# Fitting a nanobody to a bacterial gamma-glutamylcyclotransferase

A glutamate projects from a helix of this bacterial gamma-glutamylcyclotransferase, its negative charge set among leucines, a valine and a nearby methionine. Around it lies the site that a nanobody approaches with its loops CDR1, CDR2 and CDR3.

Target sequence: MDPWFNKKFCDRCGKSLADGFSMSRFNTQALCHDCLEEERQHPDYQKAVDAELAALRSGNRNFEGIGWPGKNGRVK

Starting nanobody: EVQLQASGGGLVQAGGSLRLSCAASRSISFFRVMGWYRQAPGKQRELVASIYRDIYPEYPDSVKGRFAISRDNAENTVYLQMNSLKPEDTAVYYCNTLVFRSGEFWGQGTQVTVSS

All structures and outcomes here are model predictions, and experiments could find different effects on binding. Residues are numbered sequentially along each chain, without an antibody numbering scheme.

The glutamate is the target's Glu52, initially paired with binder Arg32 and Arg53. Each variant is built on the incumbent, the best design so far, and compared with it. Every replacement is in the binder.

## The helix face and its neighbouring loops

What happens with Y52L and R53E in CDR2, plus L98Q in CDR3? The variant ranks worse. In the incumbent, binder Tyr52 lies along the target helix and hydrogen-bonds to Glu52, while binder Leu98 touches target Arg61. The variant has no reliable pose, but an acid at position 53 could plausibly be repelled by target Glu52.

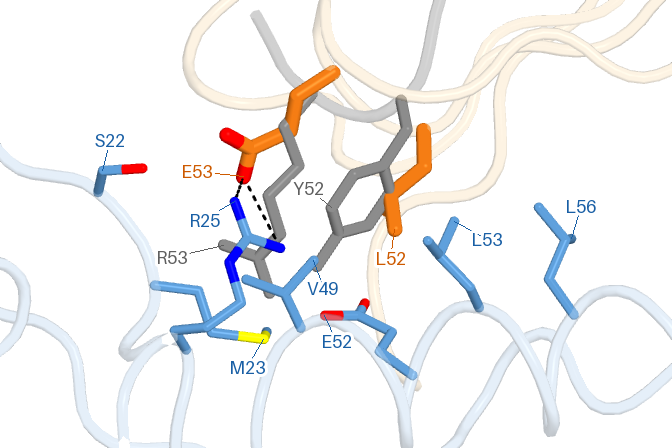
Y52L and R53E near target Arg25, Glu52 and Leu56, with old side chains gray, new ones orange and target residues blue. Here and below, any dashes link polar atoms that lie close in one sampled model; only those that persist from model to model count as bonds in the text.

How do S27R in CDR1 and R53N and I55T in CDR2 fare? They rank worse, again without a dependable pose. Binder Ser27 and Ile55 have little contact to lose. Arg53 is the likelier loss, since it pairs with target Glu52 and hydrogen-bonds to the backbone of target Met23 and Ser24.

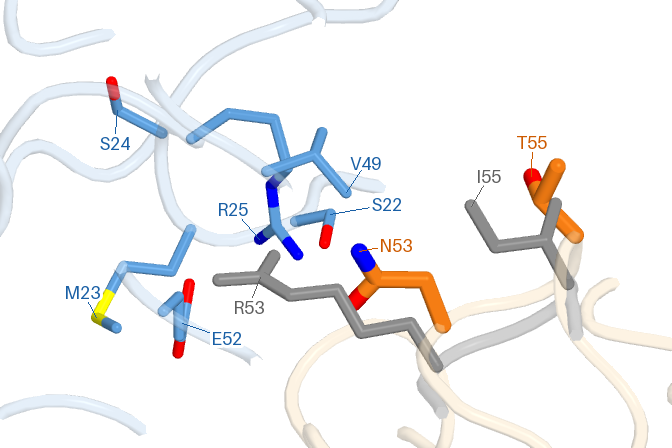
R53N and I55T beside target Met23, Ser24, Val49 and Glu52.

What follows from I55Y in CDR2 with V99L and G103R in CDR3? This variant ranks better and becomes the incumbent. Where isoleucine only grazes target Val49, binder Tyr55 rests against it and hydrogen-bonds to target Arg25. Binder Leu99 newly reaches target Trp4, Phe5 and Met23, and binder Arg103 forms a salt bridge with target Asp2. Each side chain suits its surroundings, but their contributions cannot be separated.

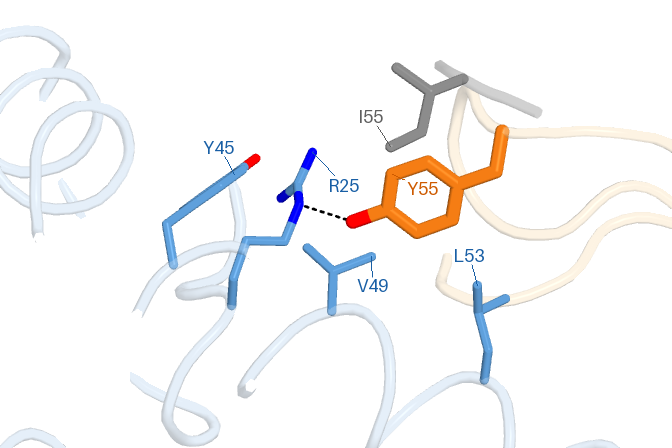
I55Y among target Arg25, Tyr45, Val49 and Leu53.

Where does F30L in CDR1, with L99A and R101D in CDR3, place? It ranks about level, and the incumbent stays. Binder positions 30 and 99 both leave target Trp4 but retain Phe5. Binder Asp101 gives up arginine's salt bridge to target Glu64 and meets Trp4 instead, so gains and losses may offset each other.

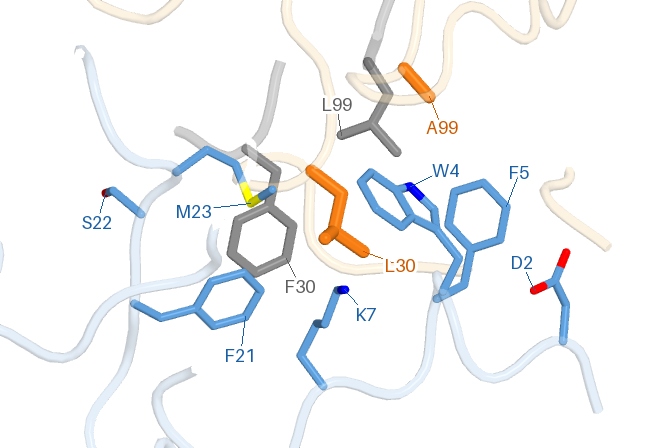
F30L and L99A around target Trp4, Phe5, Phe21 and Met23.

What does V33A in CDR1 do alone? It ranks better and is carried forward. Valine sits against target Leu56, whereas alanine scarcely reaches it, and binder Tyr55 loses its hydrogen bond to target Arg25. These contacts do not explain the gain.

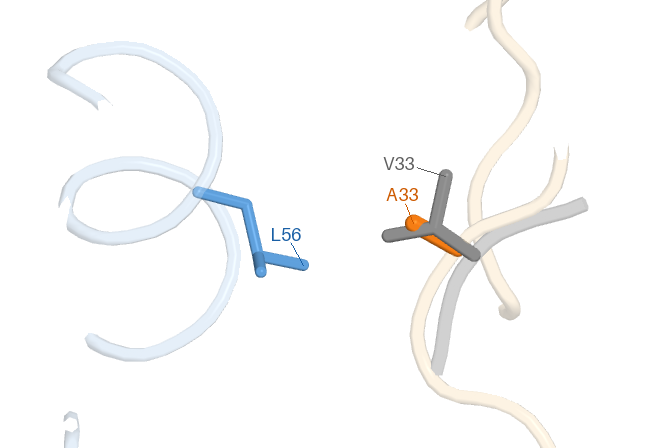
V33A next to target Leu56.

What comes of R26L in CDR1 with R53Y and D54Y in CDR2? The design ranks far worse, and its placement is uncertain. In the incumbent, binder Arg26 touches target Phe5 and binder Asp54 touches target Leu53. Tyrosine at position 53 cannot reproduce the salt bridge to target Glu52, and adjacent new rings might crowd the loop.

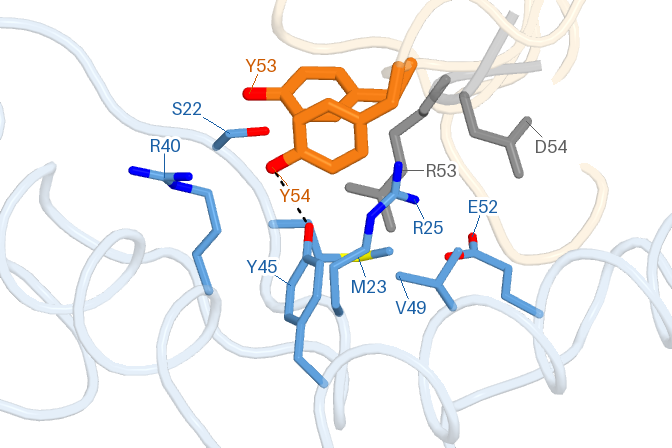
R53Y and D54Y near target Met23, Arg25, Val49 and Glu52.

## CDR1 and CDR3 at the aromatic patch and the Arg61 loop

How does R32Y in CDR1 perform alongside F100N and R101N in CDR3? The combination ranks worse. Binder Tyr32 hydrogen-bonds to target Glu52, but lacks arginine's salt bridge and its bond to the target's Phe63 backbone. Binder Asn100 keeps only target Trp4, while Asn101 trades the Glu64 salt bridge for backbone bonds around target Asn62. Neutral hydrogen bonds seem not to repay the lost charge pairing and aromatic packing.

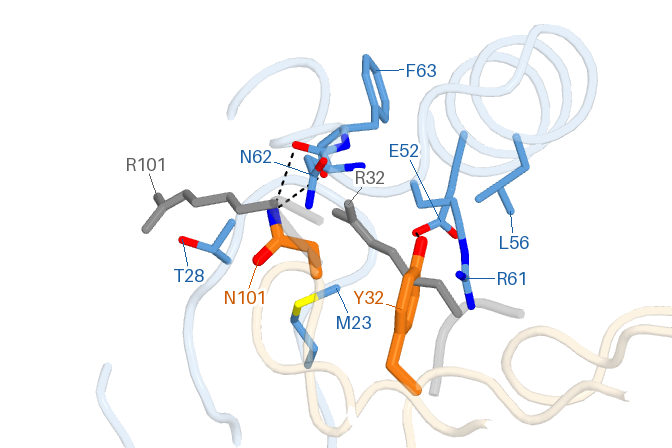
R32Y and R101N with target Met23, Glu52, Asn62 and Phe63.

What if CDR3 takes L98D, L99A and S102G? The result ranks far worse. Binder Asp98 sits by target Leu56, a poor partner for a charge, and Ala99 leaves target Trp4, Phe5 and Met23 for Arg61. Gly102 bonds to target Asn62 in place of Arg61, and binder Arg101 loses its salt bridge. The loop appears to be reseated unfavorably.

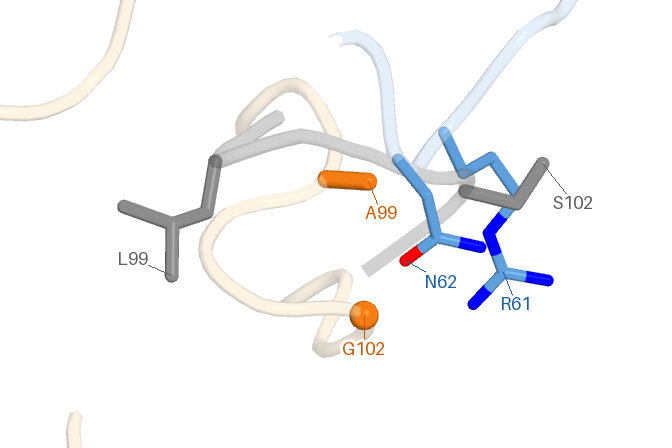
L99A and S102G near target Arg61 and Asn62, with the old binder laid onto the new pose.

How does F30M in CDR1 compare? It ranks better, giving a new incumbent. Methionine keeps target Phe5, Phe21 and Ser22 but lets go of Trp4. A flexible hydrophobic chain can mould itself to aromatic rings, though no added contact accounts for the improvement.

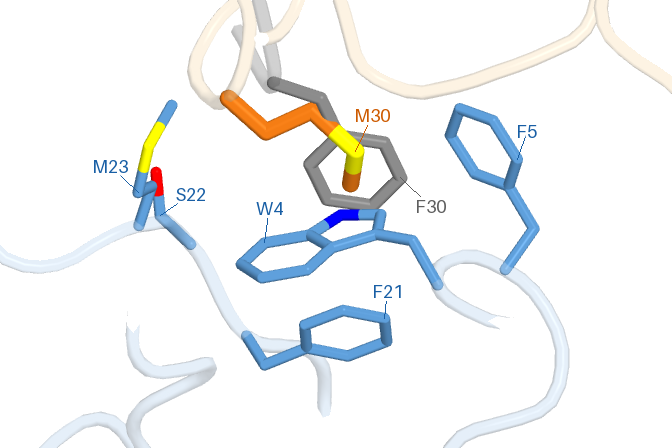
F30M beside target Trp4, Phe5, Phe21 and Ser22.

What results from S29A and M30L in CDR1 with R101D in CDR3? Together they rank far worse. Binder position 29 loses its backbone bond to target Ser22, Leu30 meets target Trp4, Phe5 and Phe21, and Asp101 abandons target Arg61 and Glu64 for Trp4. Binder Arg32 also loses packing against target Met23 and Glu52. Leu30 and Asp101 appeared in the earlier level variant, so their effect may depend on their neighbours.

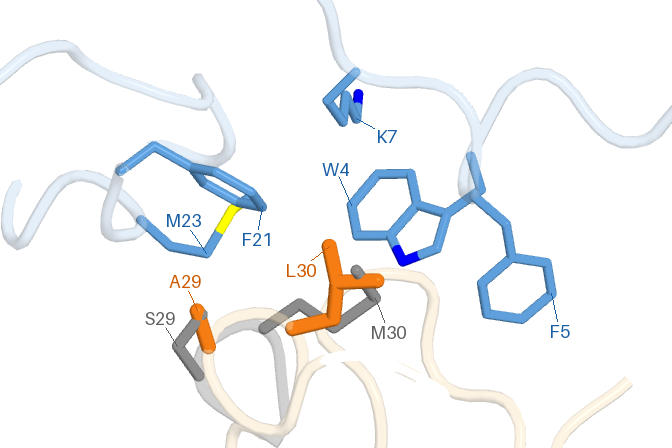
M30L and S29A near target Trp4, Phe5, Phe21 and Met23, with the old binder laid onto the new pose.

What is the effect of S102G alone in CDR3? It ranks far worse. Glycine preserves the backbone bond to target Arg61 and adds one to Asn62, while binder Met30 leaves target Ser22 and binder Tyr56 leaves target Arg57. These changes hardly explain so large a drop, though glycine may loosen this version of the loop.

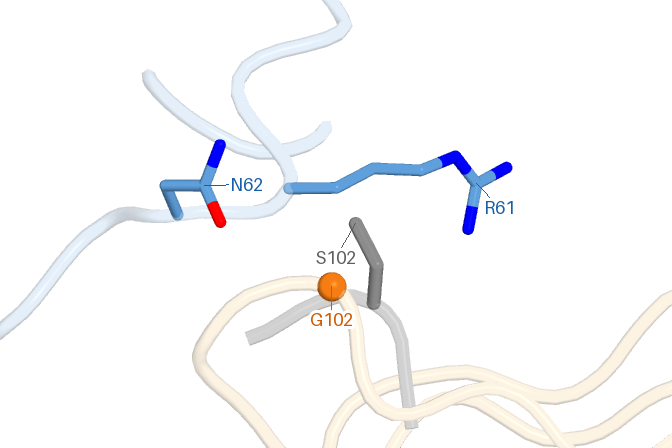
S102G beside target Arg61 and Asn62.

How do R32K in CDR1 and R101L and S102A in CDR3 turn out? They rank far worse, with no trustworthy pose. Lysine keeps the charge but lacks the branched tip with which binder Arg32 can span target Glu52 and the Phe63 backbone. Leu101 cannot pair with target Glu64, and position 102 loses its hydroxyl. Any of these could contribute.

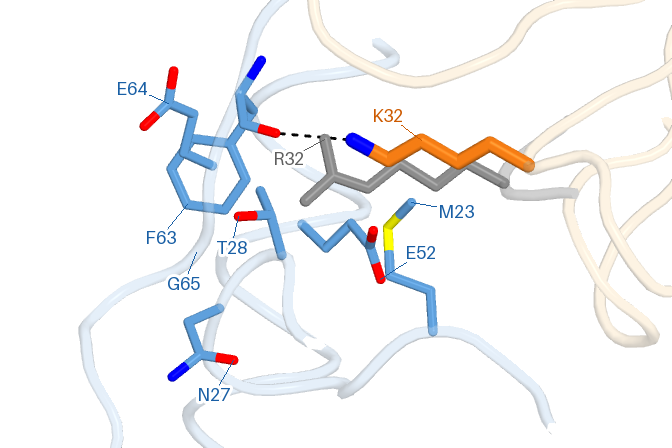
R32K among target Met23, Glu52, Phe63 and Glu64.

## CDR3 and the target's N-terminal end

Where does R103S in CDR3 leave the design? It ranks far worse. The salt bridge to target Asp2 becomes a neutral hydrogen bond, and binder Tyr52 and Tyr56 lose contact with target Arg57. This isolated replacement suggests that a long, positive side chain suits the position.

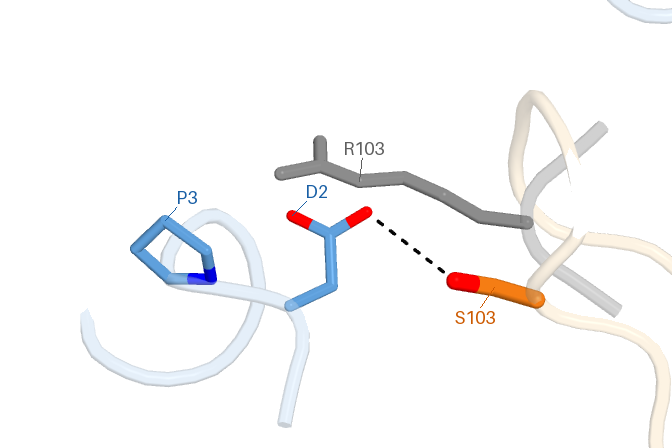
R103S next to target Asp2 and Pro3.

What about E58D in CDR2 with L99F and S102D in CDR3? The variant ranks worse. The shorter binder Asp58 keeps its salt bridge to target Arg57 but loses the packing. Phe99 adds target Met23 to Trp4 and Phe5, while Asp102 switches from target Arg61 to Asn62, and binder Glu104 loses packing against Arg61. No single cause stands out.

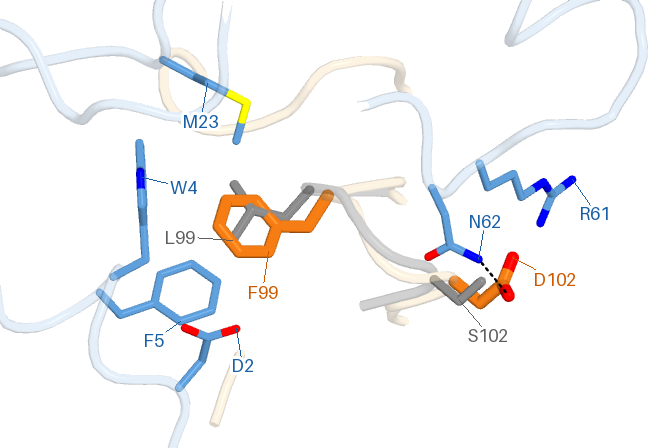
L99F and S102D with target Trp4, Phe5, Met23, Arg61 and Asn62.

What does M30F in CDR1 bring when joined by R101S and S102G in CDR3? The variant ranks better and takes over as incumbent. Binder Phe30 regains target Trp4. Ser101 hydrogen-bonds to target Asp2, giving up Arg61 and Glu64, and Gly102 only brushes that loop. Binder Tyr55 engages target Arg25, Val49 and Leu53. Since M30F reverses an earlier gain and S102G alone ranked far worse, the benefit probably depends on this combination.

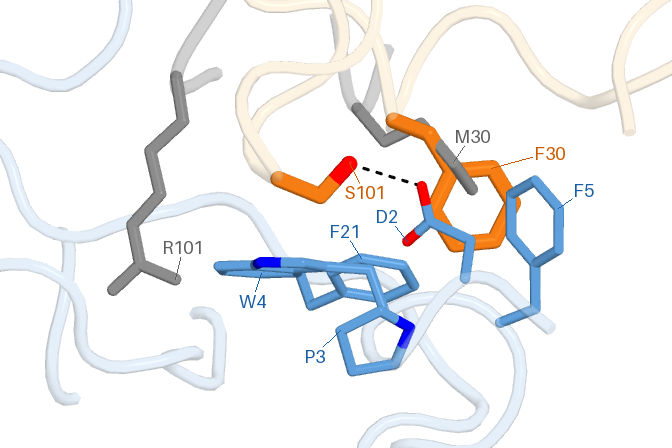
M30F and R101S near target Asp2, Trp4, Phe5 and Phe21, with the old binder laid onto the new pose.

How does S101M in CDR3 place? It ranks far worse. Methionine loses serine's hydrogen bond to target Asp2 and only skims target Arg61 and Asn62, while binder Phe30 slips off target Trp4. With Gly102 alongside, a small hydroxyl side chain appears to fit better.

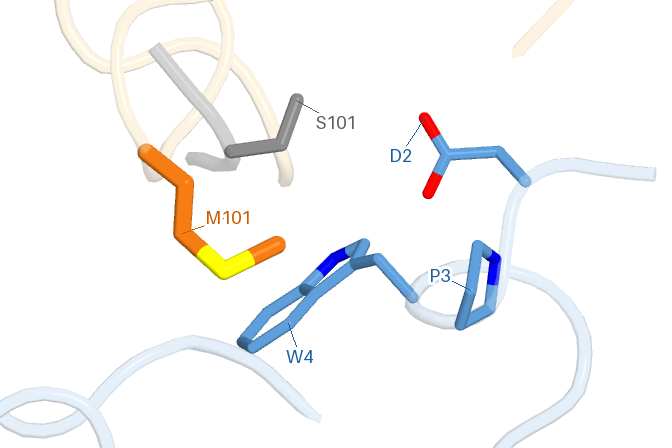
S101M beside target Asp2, Pro3 and Trp4.

## Across the helix face and both flanks

What happens when Y55P in CDR2 accompanies S101R and E104I in CDR3? The design ranks far worse, and the pose moves. Proline loses tyrosine's helix packing and its bonds to target Arg25 and Glu52. Binder Arg101 returns to target Arg61 and Glu64 at the expense of Asp2, while Ile104 touches Arg61 without glutamate's salt bridge. The restored charge pair seems insufficient to cover these losses.

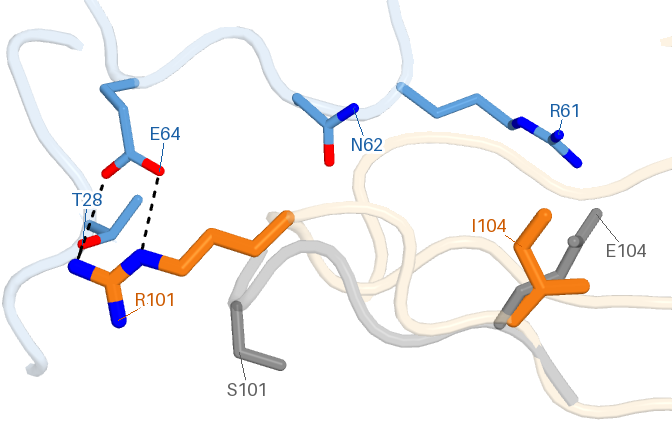
S101R and E104I near target Arg61, Asn62 and Glu64, with the old binder laid onto the new pose.

How do S29A and R32G in CDR1 fare with F100V in CDR3? They rank far worse, and no convincing pose emerges. Binder Ser29 has little contact, but glycine removes the side chain that engages target Met23, Glu52, Leu56 and Phe63. Valine also offers less surface than binder Phe100 presents to target Trp4 and Met23, so the centre is probably left underfilled.

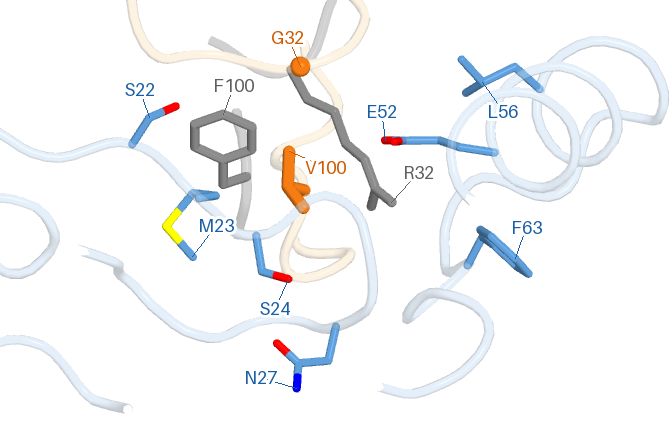
F100V and R32G around target Met23, Glu52, Leu56 and Phe63.

What follows from S29D and F30N in CDR1 with R53S in CDR2? This variant ranks far worse. Binder Asp29 gains a backbone bond to target Ser22, but polar Asn30 loses target Trp4. Ser53 hydrogen-bonds to target Arg25, surrendering the Glu52 salt bridge and the backbone bonds to Met23 and Ser24. Binder Asp54 also loses its salt bridge to Arg25. Both the aromatic patch and the charged centre appear less well served.

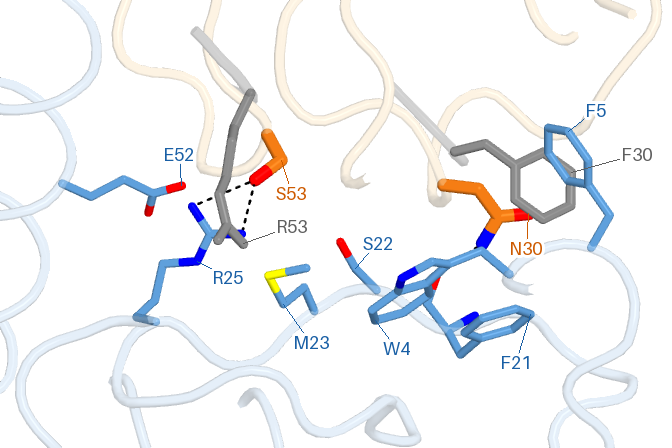
R53S and F30N with target Trp4, Phe21, Met23, Arg25 and Glu52.

## What the target wants from a binder

The best design carries V33A, I55Y, V99L, R101S, S102G and G103R, with Phe30 restored. It ranks far better than the start, and its predicted interface is confident.

Final nanobody: EVQLQASGGGLVQAGGSLRLSCAASRSISFFRAMGWYRQAPGKQRELVASIYRDYYPEYPDSVKGRFAISRDNAENTVYLQMNSLKPEDTAVYYCNTLLFSGREFWGQGTQVTVSS

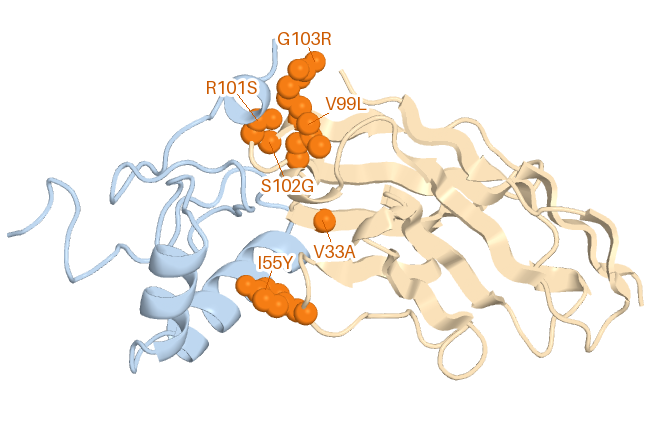
The whole final complex, with the target pale blue, the binder pale orange and side chains that differ from the start as orange spheres.

The predictions favor arginines at binder positions 32 and 53, pairing with target Glu52 and bonding to nearby target backbone. Every variant replacing either ranks worse, though always with other replacements present.

They also favor hydrophobic cover for target Trp4, Phe5, Phe21 and Met23, supplied by phenylalanine or methionine at binder position 30, Leu99 and Phe100. Binder Tyr52 and Tyr55 cover the helix face, and small Ala33 is preferred to valine. At the rim, binder Asp54, Glu58 and Glu104 complement target Arg25, Arg57 and Arg61.

Toward target Asp2, the predictions favor binder Ser101 in the loop containing Gly102. Arg103 is preferred to serine, although its salt bridge is not evident in the final interface. They weigh against removing the central arginines, putting polar side chains on the aromatic patch, placing methionine at position 101, and introducing Gly102 on its own.